Side-chain swaps in a minibinder against a MerR family regulator

The starting design was an 86-residue minibinder, modelled with two helices lying against a MerR family DNA-binding transcriptional regulator from Micrococcales. All structures and binding outcomes described here were computed, and none was measured.

Target sequence, which may be one domain of the protein: MKASPTIPVSWSVGELAARVGVAPHVLRYWEDVGLLSPGRSSSGYRRYSRDDLVRVLTIQSSKVAGMSLDQVRALLDVDAEGRAEVLQGHLAALAAQTRELERSRMMTEHALRCRAHDVAQCPRFASYVEDLVGGVAREPGADGIPGWSEGLRPAREPDPPG

Starting binder: SNQEIINVAQADIAYMESLPDGSLNVDDQQEDLLDLLNAFIPDEGRVASIMNKVDKVAATGDKKKIKKILIKELKNLIKEIRKAMQ

Folding the sequences together gives this model.
Amino acid sequence: MKASPTIPVSWSVGELAARVGVAPHVLRYWEDVGLLSPGRSSSGYRRYSRDDLVRVLTIQSSKVAGMSLDQVRALLDVDAEGRAEVLQGHLAALAAQTRELERSRMMTEHALRCRAHDVAQCPRFASYVEDLVGGVAREPGADGIPGWSEGLRPAREPDPPG
Amino acid sequence: SNQEIINVAQADIAYMESLPDGSLNVDDQQEDLLDLLNAFIPDEGRVASIMNKVDKVAATGDKKKIKKILIKELKNLIKEIRKAMQ
């Protein structure tokens, strides 16, 4: 059953491909493996709905996140066997990736504010590294790099003359 | 936009060039060509003329020739779009 939401918008294969930045054969491949089920016009040409766009964007995001085809199928199919376990496993993987990205973000922000040319010579970062080498576990974000909360503000206003 | 049409056309060319000739899905690739032509060329008669040439070759069933004309027409379209963007 092909039902658009309250304001139907539909695209041809080429229009959707252009909008989402994939080749048309990728959309057809996803159809072939059961991830998409576009409608057809009276002339037999594919018509993609807003729901199809949401599915495509979900597939693209999941691929970037490293999900396998079977994991993506479990995400999109509420009746999939073992769905909850697949999705829970993926949430755990995303949590791990988020922690890694947060660490990278905090180090990058620190490097941007630190005037030393080498981050390893920064006393705050050196202290963090020494704790890590000494086996002290730290939660990312909260206390990964000391002083990040102070450094998250917009660029400091220049000091007044004198 | 014009760059988006070029990107999709280039993707179709690359895809067809990666396939063995016998693996070509003629209907799918004609659908793509029609969509891309309609996106850029407002003259329905011109689009119909191009598709009629492709249809005549498609009627032969010779997938090597069909792939060649599909790629040729996509390359012609890209060239025309790039001229319009200057």

On the binder's first helix, Val8, Ala11, Asp12 and Tyr15 lay along target Ala17, Ala18, Ala23, Pro24 and His25. On the second, Asp28, Glu31 and Asp32 faced target Arg28 and Arg46, Leu34 met target Tyr45, and Asp35 sat by target Ser12 and Gly14. Each round made one swap in the working design, meaning the best variant up to that point.

Round 1 changed binder valine 8 to glutamate. The valine had nestled against target Ala17, Ala18 and Pro24. The modelled interaction got weaker, and the variant could not be placed reliably. A longer, charged side chain probably suited this small nonpolar patch poorly.

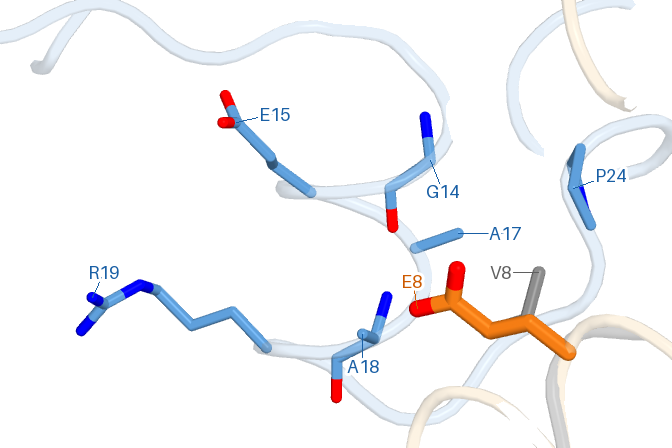
Valine 8 to glutamate, overlaid on the earlier pose, with the old side chain gray, the new one orange, and target Ala17, Ala18, Pro24 and their neighbours blue. These views use one predicted model apiece and draw its polar contacts as dashes; a bond that most other predictions lack is treated as absent in the text.

Round 2 took binder aspartate 35 to tyrosine. The aspartate had hydrogen-bonded to target Ser12 and the backbone of Gly14. The calculation disfavored the swap and gave no dependable pose. An aromatic ring may have been too bulky so close to the target's main chain.

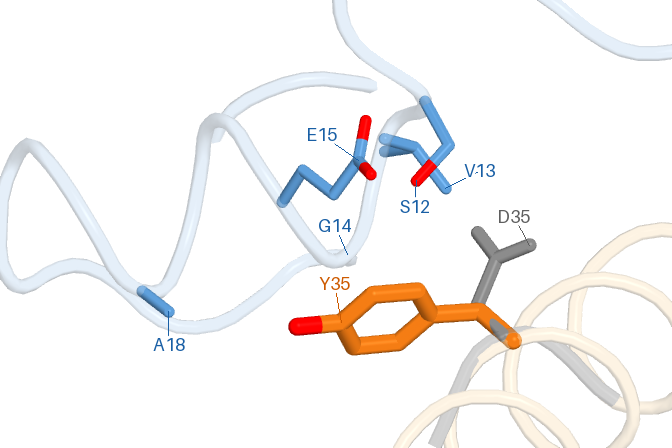
Aspartate 35 to tyrosine, beside target Ser12, Val13, Gly14 and Glu15.

In round 3 the swap was binder glutamate 31 to tyrosine. The glutamate had touched target Val13 and Tyr45, formed salt bridges with Arg28 and Arg46, and hydrogen-bonded to the Arg46 backbone. Predicted affinity was much lower. The new contacts were uncertain, but a neutral ring could not have kept the salt bridges, which likely contributed.

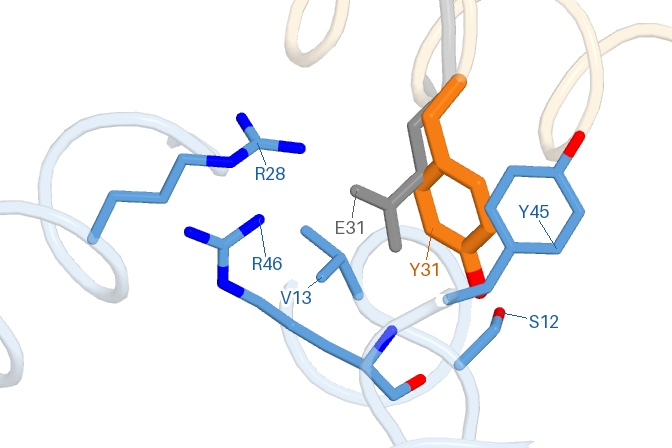
Glutamate 31 to tyrosine, overlaid on the earlier pose, with target Val13, Arg28, Tyr45 and Arg46.

Round 4 changed binder alanine 39 to methionine, at a second-helix position that had made no consistent contact. This was predicted to be advantageous, and Met39 entered the working design. It rested against target Glu15, while binder Asp35 gained a hydrogen bond to the backbone of target Val13. The long, flexible side chain probably covered surface that alanine could not reach.

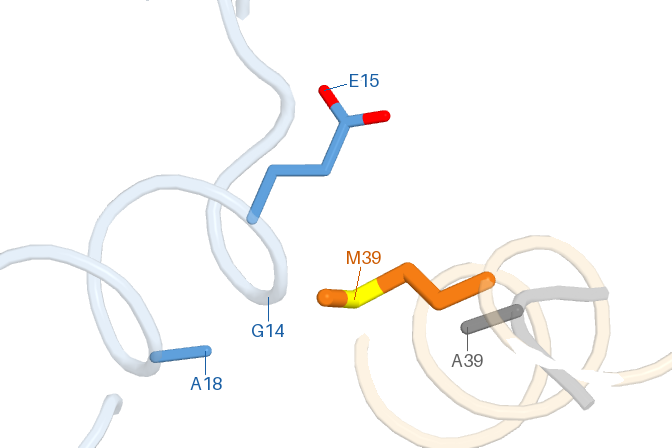
Alanine 39 to methionine, with target Gly14, Glu15 and Ala18.

Round 5 turned binder aspartate 28 to tyrosine. The aspartate had leaned on target Arg28 and paired its charge with both Arg28 and Arg46. The modelled interaction got much weaker, and no trustworthy pose emerged. Removing a negative charge from beside the arginines was the likely cost, perhaps compounded by the ring's bulk.

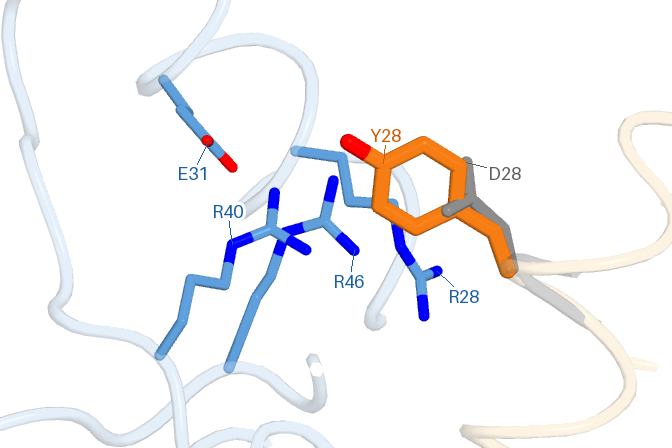
Aspartate 28 to tyrosine, overlaid on the earlier pose, near target Arg28, Arg40 and Arg46.

Round 6 changed binder aspartate 12 to tryptophan, where the first helix had touched target Pro24. The swap was predicted to be severely damaging, and the binder's placement became uncertain. Aromatic rings often stack well on proline, but this site may have needed aspartate's particular shape or charge.

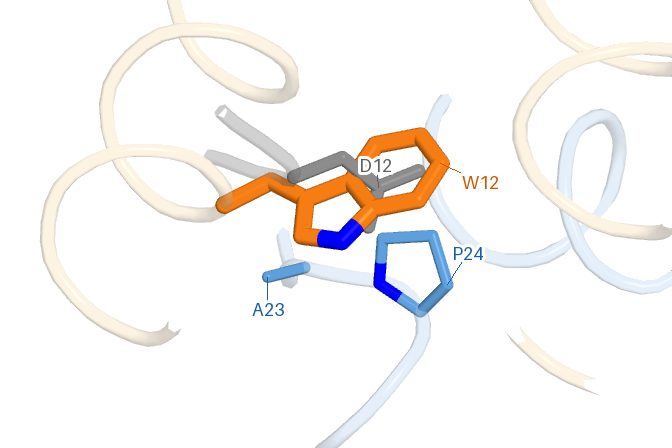
Aspartate 12 to tryptophan, next to target Ala23 and Pro24.

Round 7 took binder aspartate 35 to leucine. By then the aspartate lay against target Gly14 and hydrogen-bonded to Ser12 and the backbones of Val13 and Gly14. The calculation strongly disfavored leucine and found no reliable arrangement for the complex. Backbone amides at the start of a helix, as on the target here, generally need hydrogen-bond partners, and leucine may have covered them without supplying one.

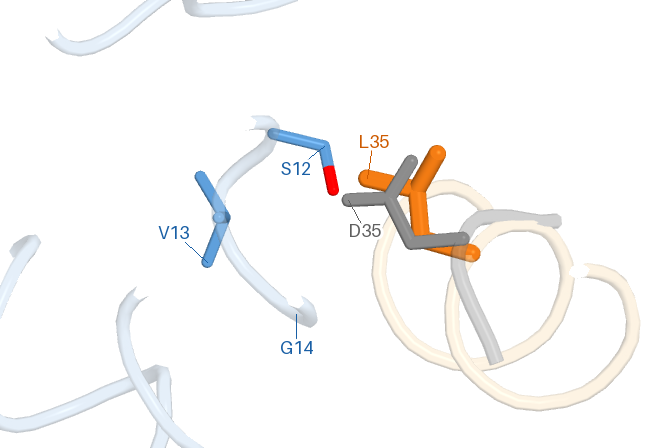
Aspartate 35 to leucine, with target Ser12, Val13 and Gly14.

In round 8 the swap was binder leucine 34 to histidine. The leucine had rested on target Tyr45. Predicted affinity was higher, so His34 was carried forward with Met39. Histidine kept the Tyr45 contact, while binder Glu31 gained packing against target Arg46, and binder Met39 against target Gly14. A flat, polar ring may have fitted the tyrosine better and let its neighbours settle closer.

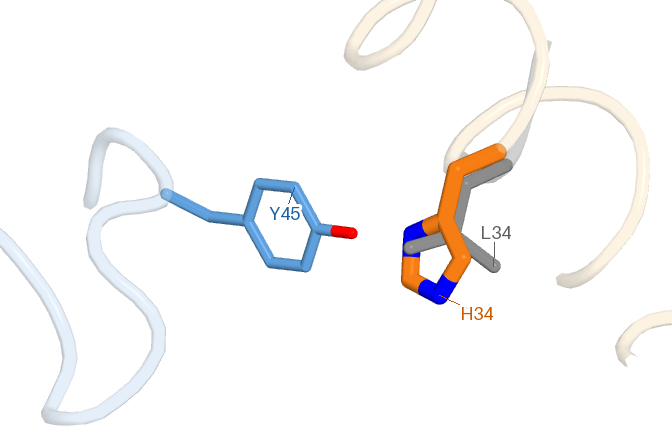
Leucine 34 to histidine, beside target Tyr45.

Round 9 changed binder aspartate 12 to threonine, again at the contact with target Pro24. The modelled interaction got far weaker, with no dependable pose. Since a small replacement had fared badly as well as a large one, bulk alone was an unlikely cause. The carboxylate may have mattered, although the proline contact did not explain why.

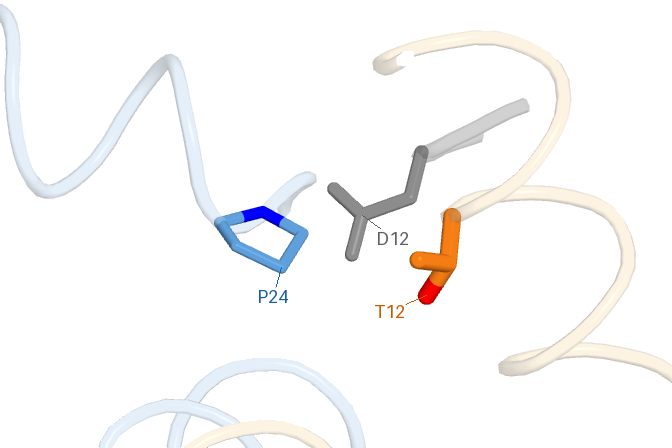
Aspartate 12 to threonine, overlaid on the earlier pose, with target Pro24.

Round 10 took binder aspartate 32 to asparagine. The aspartate had touched target Pro24 and formed a salt bridge with Arg28. Predicted affinity was lower. Asparagine stayed against Pro24 but offered Arg28 a hydrogen bond in place of the salt bridge. Binder Glu4 also lost a contact it had acquired with target Ala18, and binder Asp12 parted from target Pro24. With the shape nearly unchanged, the missing charge was the likeliest cause.

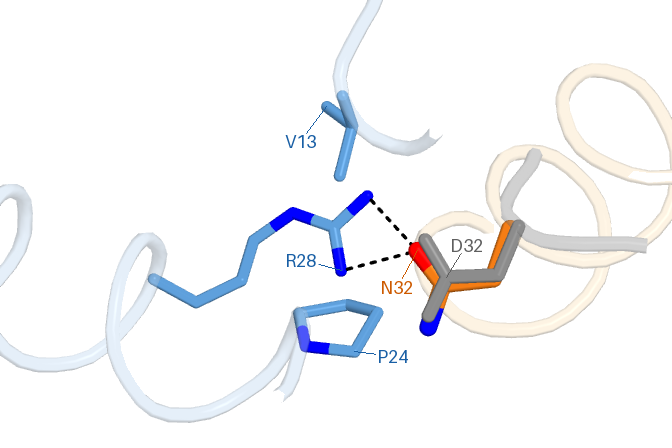
Aspartate 32 to asparagine, among target Val13, Pro24 and Arg28.

Round 11 changed binder valine 8 to leucine, on the patch formed by target Ala17, Ala18 and Pro24. The calculation disfavored it. Leucine reached both alanines but not the proline, and binder Glu4, Ala11 and Asp12 lost their respective contacts with target Ala18, Ala23 and Pro24. Binder Asp35 did regain a hydrogen bond to target Ser12. The longer side chain probably propped the first helix away from the surface.

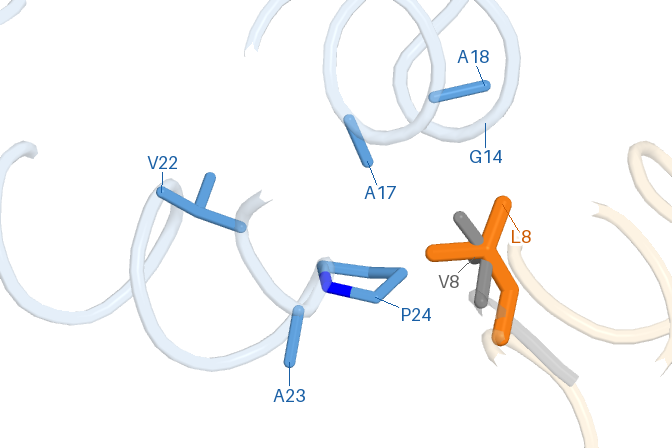
Valine 8 to leucine, with target Ala17, Ala18, Ala23 and Pro24.

Round 12 shortened binder glutamate 31 to aspartate. The glutamate had lain against target Tyr45 and Arg46, holding the latter by a salt bridge and a backbone hydrogen bond. This was predicted to be highly damaging. Aspartate kept only the Tyr45 contact, and binder His34 lost its own contact with that tyrosine. Binder Asp35 traded packing on target Ser12 for a hydrogen bond and lost its bond to the Val13 backbone. Charge was apparently insufficient without glutamate's reach.

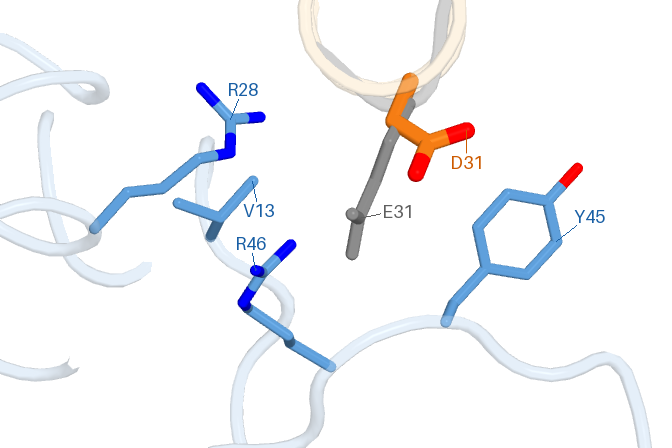
Glutamate 31 to aspartate, with target Val13, Arg28, Tyr45 and Arg46.

In round 13 the swap was binder aspartate 32 to histidine, replacing the residue that met target Pro24 and paired with Arg28. Predicted affinity was far lower, and the pose was unresolved. Like asparagine, histidine lacked the negative charge, and its larger ring may explain the heavier penalty.

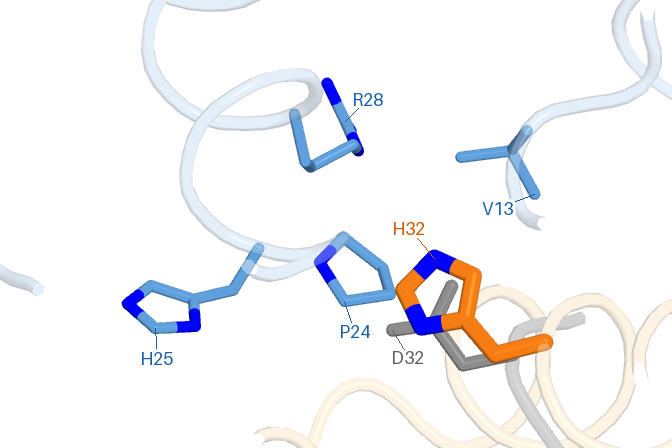
Aspartate 32 to histidine, near target Pro24, His25 and Arg28.

Round 14 shortened binder glutamate 4 to aspartate, early in the first helix, where it had touched target Ala18. The swap was predicted to be tolerated, with essentially no change, and the working design kept Glu4. Aspartate made the same contact, suggesting that the extra length mattered little here.

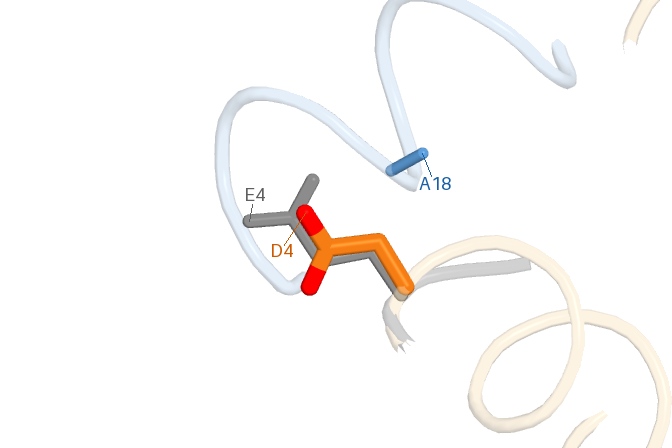
Glutamate 4 to aspartate, beside target Ala18.

Round 15 changed binder aspartate 35 to serine. In the working design, the aspartate sat against target Ser12 and hydrogen-bonded to the backbones of Val13 and Gly14. The modelled interaction got stronger, and Ser35 was kept. Serine hydrogen-bonded to target Ser12 and the Gly14 backbone. Taken with the tyrosine and leucine results, this suggested a tight site that suited a small hydrogen-bonding group and did not require a charge.

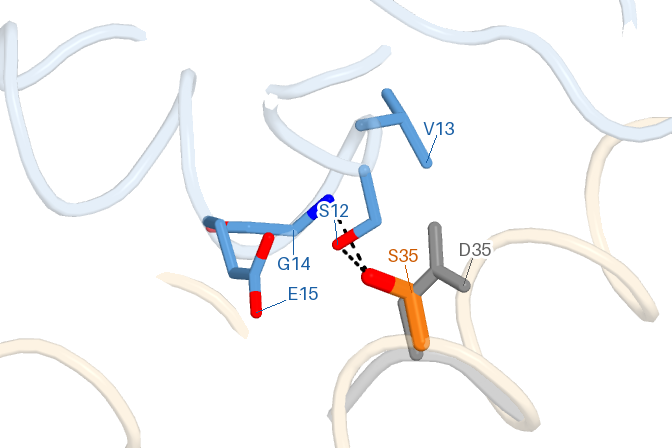
Aspartate 35 to serine, with target Ser12, Val13, Gly14 and Glu15.

Round 16 took binder serine 18 to aspartate, at a first-helix position with no persistent target contact. Predicted affinity was about the same, so Ser18 stayed. The aspartate found no lasting partner either, which probably explained the indifference.

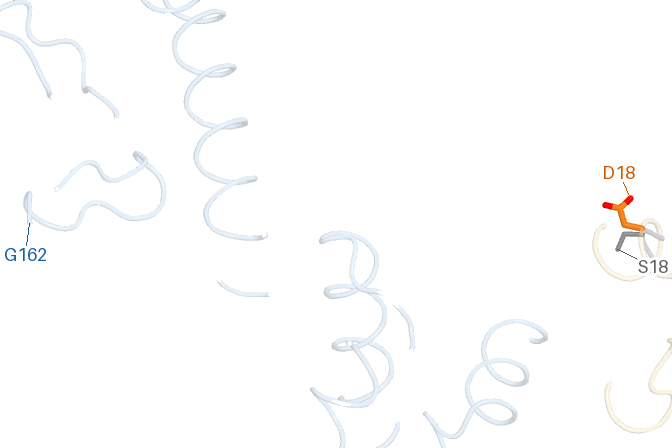
Serine 18 to aspartate, shown with target Gly162.

The best design overall combined alanine 39 to methionine, leucine 34 to histidine and aspartate 35 to serine, all on the second helix. The calculation strongly favored it over the starting design, and its interface was predicted with confidence.

Best binder: SNQEIINVAQADIAYMESLPDGSLNVDDQQEDLHSLLNMFIPDEGRVASIMNKVDKVAATGDKKKIKKILIKELKNLIKEIRKAMQ

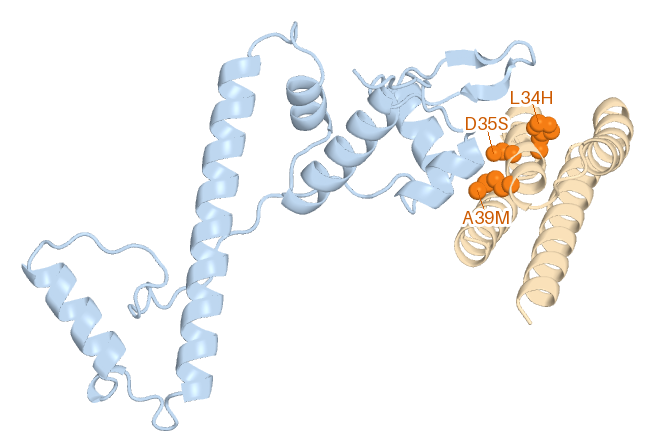
The whole final complex, with the target pale blue, the binder pale orange, and the changed side chains His34, Ser35 and Met39 as orange spheres.

Against this target, the predictions favored an acidic second helix facing target Arg28 and Arg46. That meant aspartate at binder positions 28 and 32 and the longer glutamate at 31. Binder Gln29 also hydrogen-bonded to target Arg28 in the best design, though it was never varied. Further along the binder, they favored histidine at 34 against target Tyr45, a small hydrogen-bonding residue at 35 beside target Ser12 and Gly14, and methionine at 39 reaching target Gly14 and Glu15.

On the binder's first helix, the predictions favored compact, nonpolar valine at 8 and aspartate at 12, both against target Pro24. Binder Ala11 and Tyr15 made contacts but went untested, while positions 4 and 18 each tolerated aspartate. The changes to avoid, as computed, were removing the charge at 28, 31 or 32, shortening 31, replacing Asp12, lengthening the side chain at 8, and putting a bulky or nonpolar residue at 35.